The target is a bacterial RidA family protein: MSRQNIGKIRSGSGGQSLPFSPAVRAGDFVYVSGQTAMNDQGEIESGGIEFQSHKVFEIIKNILEIAGCKMEDVIKVNVWLDDTRDFAGFNSVFIKHFPKNPPARSTVQSKLVVDAKIEADVVAYKQLS

The starting nanobody, numbered sequentially along its chain: DVQLVESGGGLVQAGGSLRLSCAASGFLSSSKMLYWGRQAPGKGREWVSFIIVSDGIIAYASSVKGRFTISRDNAKNTLYLQMNNLKPEDTALYYCAKFTADEDAFLHTSWGQGTQVTVSS

A model of the two together, with the target as the first chain:
């Protein structure tokens, strides 16, 4: 199986192409780049952890759909939270997006490179015939 | 592109109710998320409620949960916010937004101009 870039590479604030794809397919696996609650103007939408987490997972869902995958195909989620006190609020959102057969997950506290409460990425698996 | 126009704001006494409407010139059913936010004078913007269209997930900020209800009417292309048991701290400019998928997998945002809600004690 060949490697395939998924989605269009976006421009950064300086007009330069960003040095990463929204996702990459390698055989049966799709690797989605880390997502924040960023809008189409490049700003992080203000709001608490529940809002930002829902937006992140909707963006991830859109990327997966381009790759022919669904949220139920997700096998791993990596999560970076800026504030450990947001863990319960994040979990309340996570359950809504992964209600059955939850994926493997890592959740850690970390400062992000943008002013966001959460960043997440996923790996999806969908067996090709 | 899509225009969003809010209405239904005004002056109301504490304990009262208002229903806000957000009329869209495009289809609300094609959106990924539909959203109400607010901004009080001298404060930052805060989210109030939203709908995730594909899954029917509805969320409310903790400050309004149990008092506000978000809904939509796809036939009228209108998003609603029913606000009950209003408090002076609910005084703000209320605005709607919709988020749609673009071809680059980001969510494109369309914003309304807002409608003023003032709650007197």
């Amino acid at each position: 199986m060949s490697r395939q870039n998924i989605g269009k590479i976006r421009s950064g604030s300086g007009g330069q192409s960003l040095p990463f794809s929204p996702a990459v397919r390698a055989g049966d696996f799709v690797y989605v780049s880390g997502q924040t609650a960023m809008n189409d103007q490049g700003e992080i939408e203000s709001g608490g952890i529940e809002f930002q987490s829902h937006k992140v997972f909707e963006i991830i869902k859109n990327i997966l759909e381009i790759a022919g995958c669904k949220m139920e195909d997700v096998i791993k989620v990596n999560v970076w939270l800026d504030d450990t006190r947001d863990f319960a609020g994040f979990n309340s959102v996570f359950i809504k997006h992964f209600p059955k057969n939850p994926p493997a997950r890592s959740t850690v506290q970390s400062k992000l490179v943008v002013d966001a409460k959460i960043e997440a990425d996923v790996v999806a698996y969908k067996q090709l015939s | 592109d899509v225009q969003l126009v809010e209405s239904g704001g005004g002056l109301v006494q504490a304990g009262g109710s208002l229903r806000l409407s957000c009329a869209a010139s495009g289809f609300l059913s094609s959106s990924k998320m539909l959203y109400w936010g607010r901004q009080a004078p001298g404060k930052g913007r805060e989210w109030v409620s939203f709908i995730i269209v594909s899954d029917g997930i509805i969320a409310y900020a903790s400050s309004v949960k149990g008092r506000f209800t978000i809904s939509r009417d796809n036939a009228k292309n209108t998003l609603y916010l029913q606000m009950n048991n209003l408090k002076p701290e609910d005084t703000a400019l209320y605005y709607c937004a919709k988020f749609t998928a673009d071809e680059d997998a980001f969510l494109h945002t369309s914003w309304g101009q807002g409608t003023q809600v003032t709650v007197s004690s």

Every structure and ranking here came from a computer prediction, and none was measured in an assay.

The first variant, A101H+D104Y, ranked worse than the starting design. The binder's D104 had rested against target K8 and R10, forming a salt bridge with R10, while A101 only grazed target N62. Losing an acid beside two basic residues is a plausible cost, but the variant could not be placed reliably, and either mutation could have been responsible.

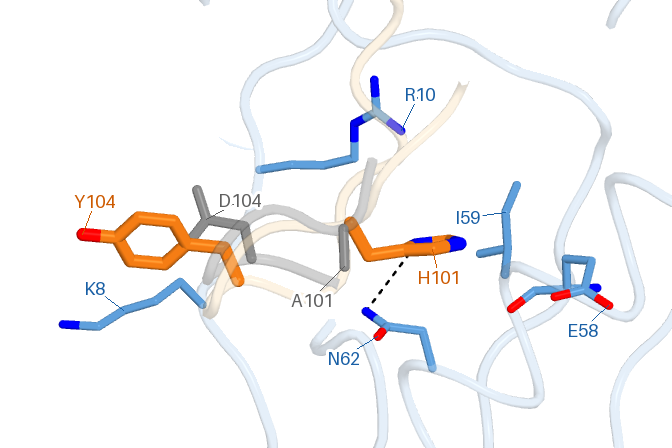
A101H+D104Y near target K8, R10, E58, I59 and N62, with old side chains in gray, new ones in orange and target residues in blue. The close-ups each come from a single predicted structure, whose polar contacts are dashed; the description keeps to bonds found in a majority of the models.

A105P reduced predicted binding. This CDR3 alanine had sat against I63 on a target helix. Proline restricts the backbone and removes its amide hydrogen, which may have distorted the loop, though there was no dependable pose to confirm it.

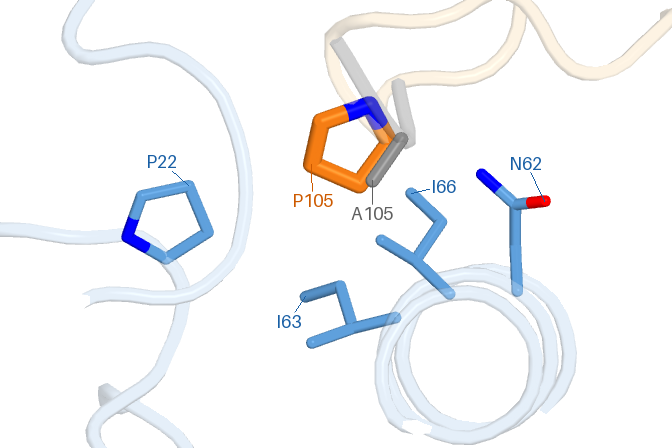
A105P with target P22, N62, I63 and I66.

With K32V+L107V, the modelled interface deteriorated. The binder's K32 had made a hydrogen bond to target N62 and a salt bridge to E65, and its L107 had leaned on target K55 and I59. Valine lacks lysine's charge and leucine's reach, so both sites may have suffered, but the new arrangement was uncertain.

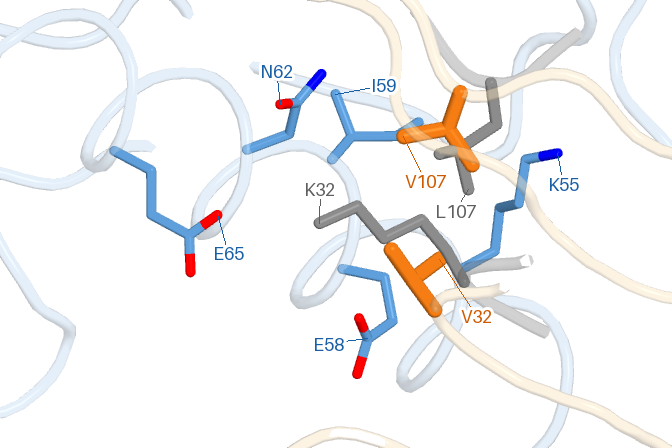
K32V+L107V among target K55, E58, I59, N62 and E65.

S54F+L107Y left predicted binding essentially unchanged. The binder's S54 had hydrogen-bonded to target K61, which phenylalanine merely brushed. Tyrosine at 107 kept leucine's contact with target I59 and added a hydrogen bond to the M38 backbone. Elsewhere, binder D102 lost its salt bridge to target R10. Gains and losses may have cancelled, and the starting design remained the incumbent.

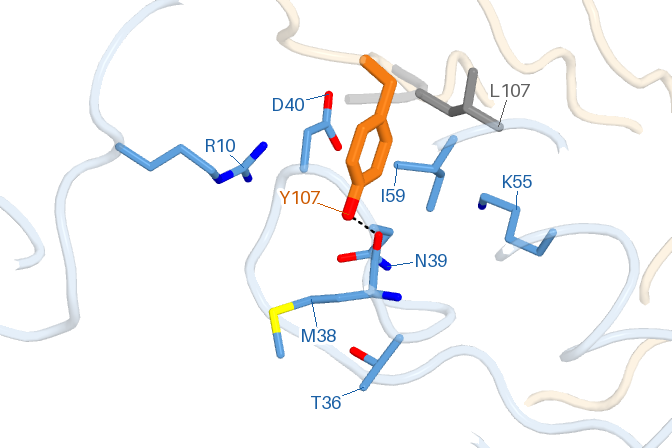
L107Y with target R10, T36, M38, N39, D40, K55 and I59.

Y35F ranked about level with the incumbent. The tyrosine had touched target F51, whereas phenylalanine found no consistent partner. In this design, neither that contact nor the hydroxyl appeared essential.

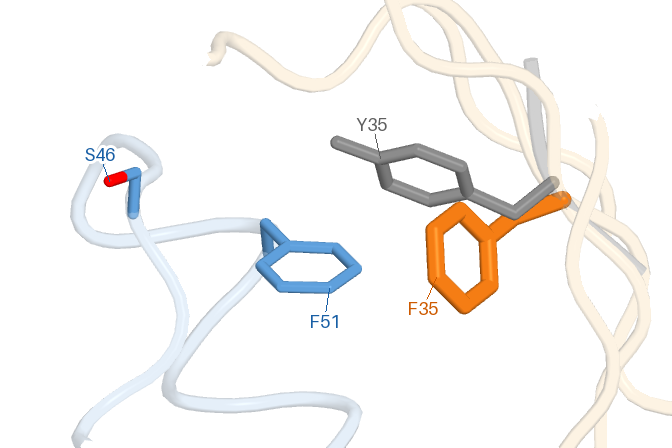
Y35F beside target S46 and F51.

F50Y+F106W made no real difference to the ranking. Binder position 50 kept target H54 but let go of F51, and tryptophan at 106 lay against target R10 as phenylalanine had. Both swaps retained an aromatic ring, which may explain why they were tolerated. Neither was kept.

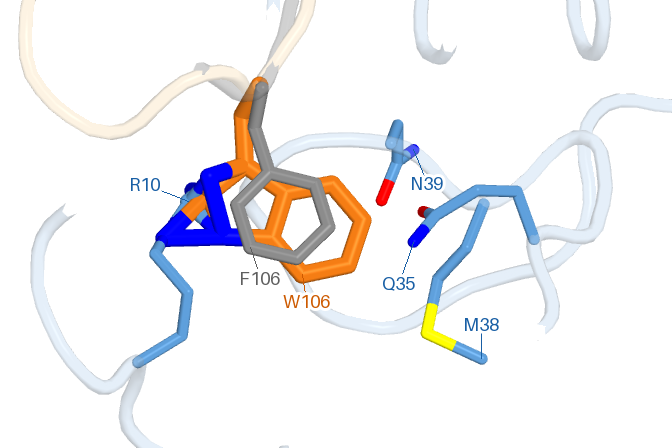
F106W near target R10, Q35, M38 and N39.

I52L+A101H ranked worse. The binder's I52 had contacted target H54 and E58, and A101 had scarcely reached target N62. The variant gave no trustworthy pose. Histidine at 101 had now appeared in two losing pairs, which cast suspicion on it without isolating its effect.

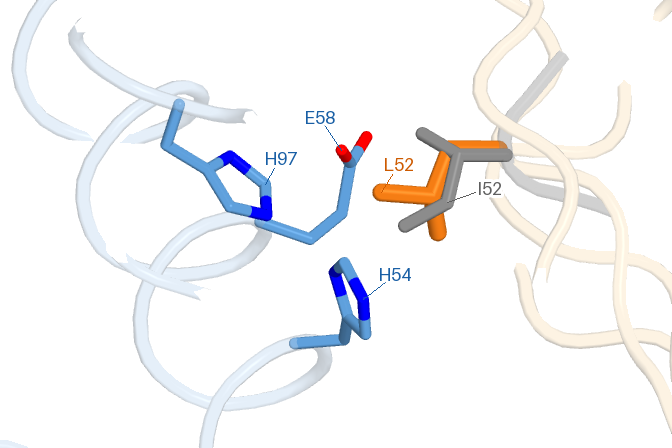
I52L beside target H54, E58 and H97.

A59K improved predicted binding and became the incumbent. Where this CDR2 alanine had only skimmed target H54, the longer lysine reached target E50 and formed a salt bridge. Charge pairing is the natural explanation, although other contacts moved too: binder Y35 gained a hydrogen bond to the target's S46 backbone, and binder S54 lost its bond to target K61.

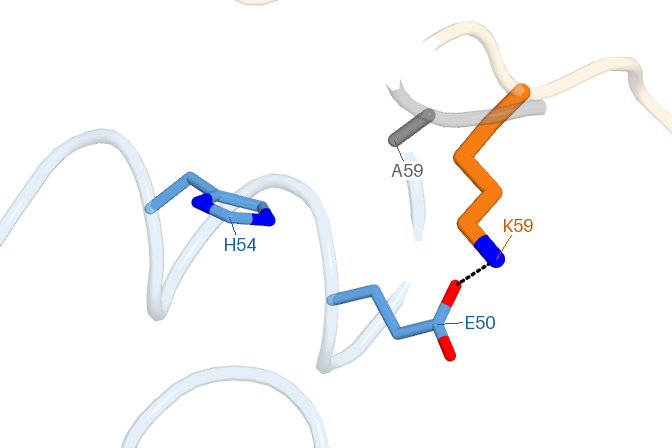
A59K with target E50 and H54.

Adding I52L+A101I improved the modelled interface, and both mutations were carried forward. Leucine at 52 held the same contact with target H54. Isoleucine at 101 settled against target N62, which alanine had hardly touched, and binder K32 gained a hydrogen bond to that asparagine. Since I52L had lost when paired with histidine, a nonpolar side chain at 101 seems the likelier source of the gain, though it was never tested alone.

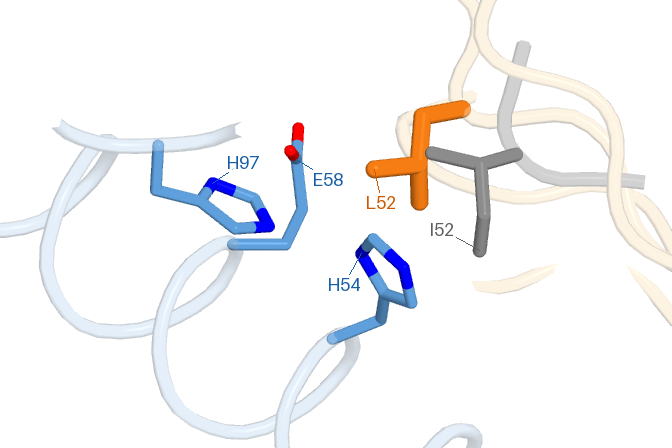
I52L shown with target H54, E58 and H97.

M33W ranked far worse than the new incumbent. The CDR1 methionine had fitted against target F51 and K55. Tryptophan lay across target H54, K55 and E58, while neighbouring binder K32 lost its hold on target E58 and N62. The rigid ring probably disturbed a region that a flexible chain had suited.

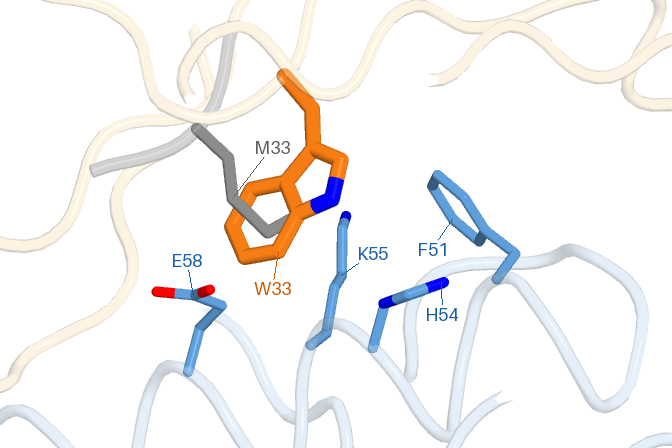
M33W among target F51, H54, K55 and E58.

Predicted binding was unchanged by S31A, and the incumbent stayed. Neither serine nor alanine made lasting contact with the target, consistent with a position that contributed little to the interface.

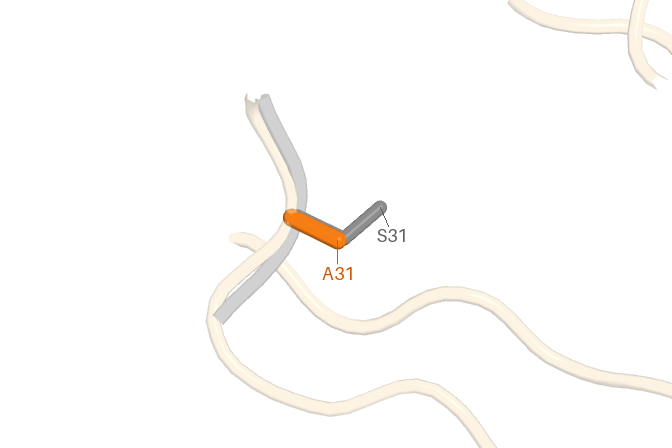
S31A, with no target residue near enough to draw.

Y35H+F99W sharply reduced predicted binding. Histidine at 35 still touched target F51 but lacked the hydrogen bond that tyrosine had by then formed with target E45. At binder position 99, tryptophan kept target K55 and traded I59 for E58. Binder K32 again came away from target E58 and N62. The pair alone could not show which mutation was to blame.

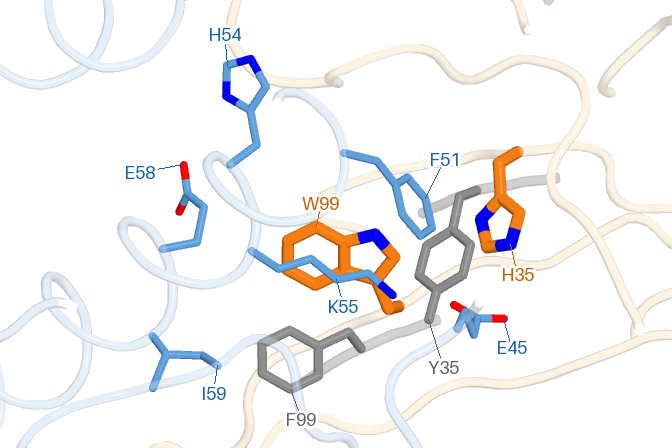
Y35H+F99W with target E45, F51, H54, K55, E58 and I59.

Under F50N+F99D, the modelled interface deteriorated badly. The binder's F50 had covered target F51 and H54, and its F99 had covered target K55 and I59. No reliable pose emerged, but replacing two rings with small polar groups probably stripped away important nonpolar packing.

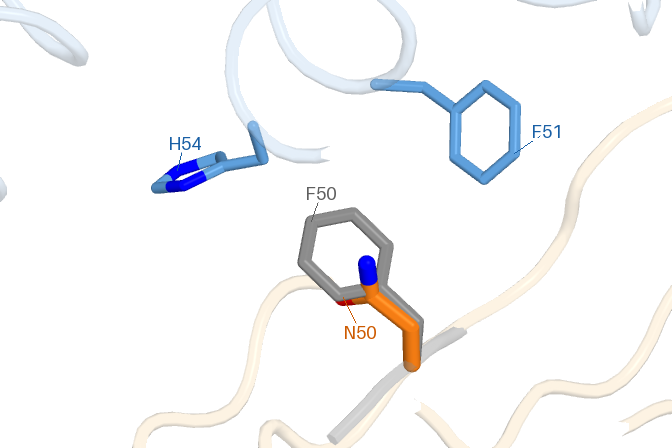
F50N laid onto the earlier design's pose, beside target F51 and H54.

T109I ranked far worse. The threonine had only light contact with target N39, D40, E45 and K55, and the variant could not be positioned with confidence, so the contacts do not explain so large a drop. One possibility is that these polar surroundings disfavored a larger, greasy side chain.

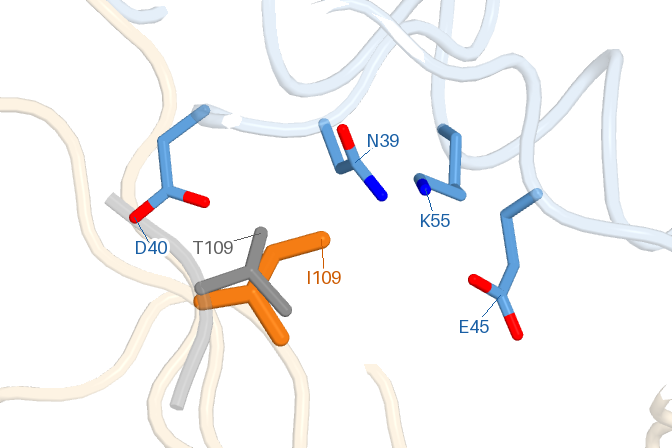
T109I near target N39, D40, E45 and K55.

K59A+F106Q ranked better and took over as the incumbent. Restoring alanine at binder position 59 gave up the salt bridge with target E50. At 106, a ring resting on target K8 and R10 became a glutamine that hydrogen-bonded to the K8 backbone. A polar side chain may suit that charged loop better, although the two mutations were not separated. The lysine that had helped earlier was evidently dispensable in this combination.

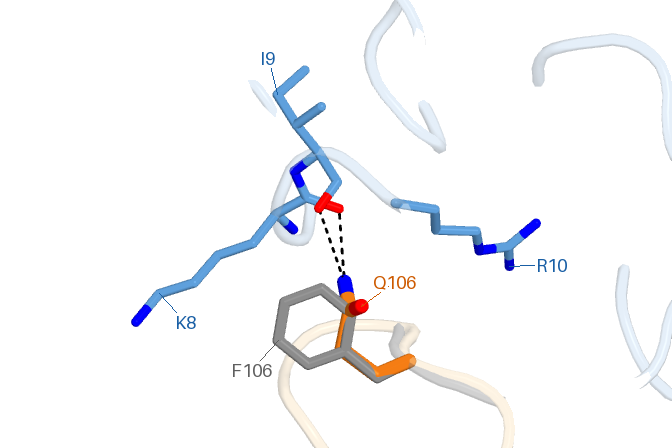
F106Q beside target K8, I9 and R10.

F99W on its own left the ranking about where it was and was not kept. Tryptophan preserved phenylalanine's contacts with target K55 and I59 and added E58, which binder K32 stopped touching. This tolerance suggests that Y35H, or the pairing, caused the earlier drop with Y35H+F99W, though the incumbent had changed in between.

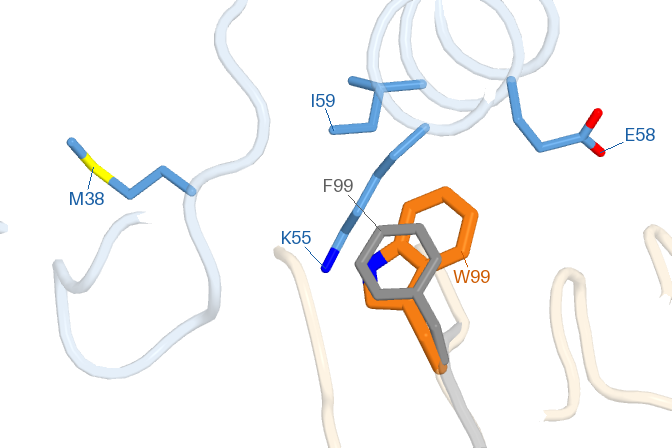
F99W with target M38, K55, E58 and I59.

The best design overall carried I52L+A101I+F106Q and ranked far better than the start, with a moderately confident predicted interface.

Its sequence: DVQLVESGGGLVQAGGSLRLSCAASGFLSSSKMLYWGRQAPGKGREWVSFILVSDGIIAYASSVKGRFTISRDNAKNTLYLQMNNLKPEDTALYYCAKFTIDEDAQLHTSWGQGTQVTVSS

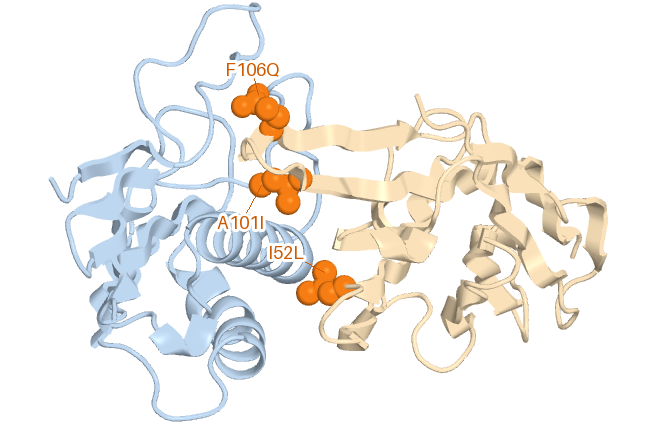
The whole final complex, with the target in pale blue, the binder in pale orange and side chains that differ from the start as orange spheres.

Against this target, the predictions favored nonpolar and aromatic packing on the helical surface. Binder M33, W47 and F50 gathered around target F51, while F99 covered target K55 and I59. Positions 50 and 99 each tolerated another aromatic residue, whereas 33 did much better with methionine than tryptophan. At target N62, the favored arrangement combined an aliphatic side chain at binder position 101 with a hydrogen-bonding lysine at 32.

Along the target's loops, the preferred contacts were more polar. Binder D104 supplied an acid and Q106 a hydrogen bond for target K8, Y35 bonded to target E45, and T109 made a backbone hydrogen bond with target D40. A small A105 and a nonpolar L107 provided the packing there.

The predictions argued against tryptophan at binder position 33, proline at 105 and isoleucine at 109. Less directly, because they were tested in pairs, they also disfavored histidine at 35 or 101, tyrosine at 104, valines at 32 and 107, and small polar residues in place of the rings at 50 and 99.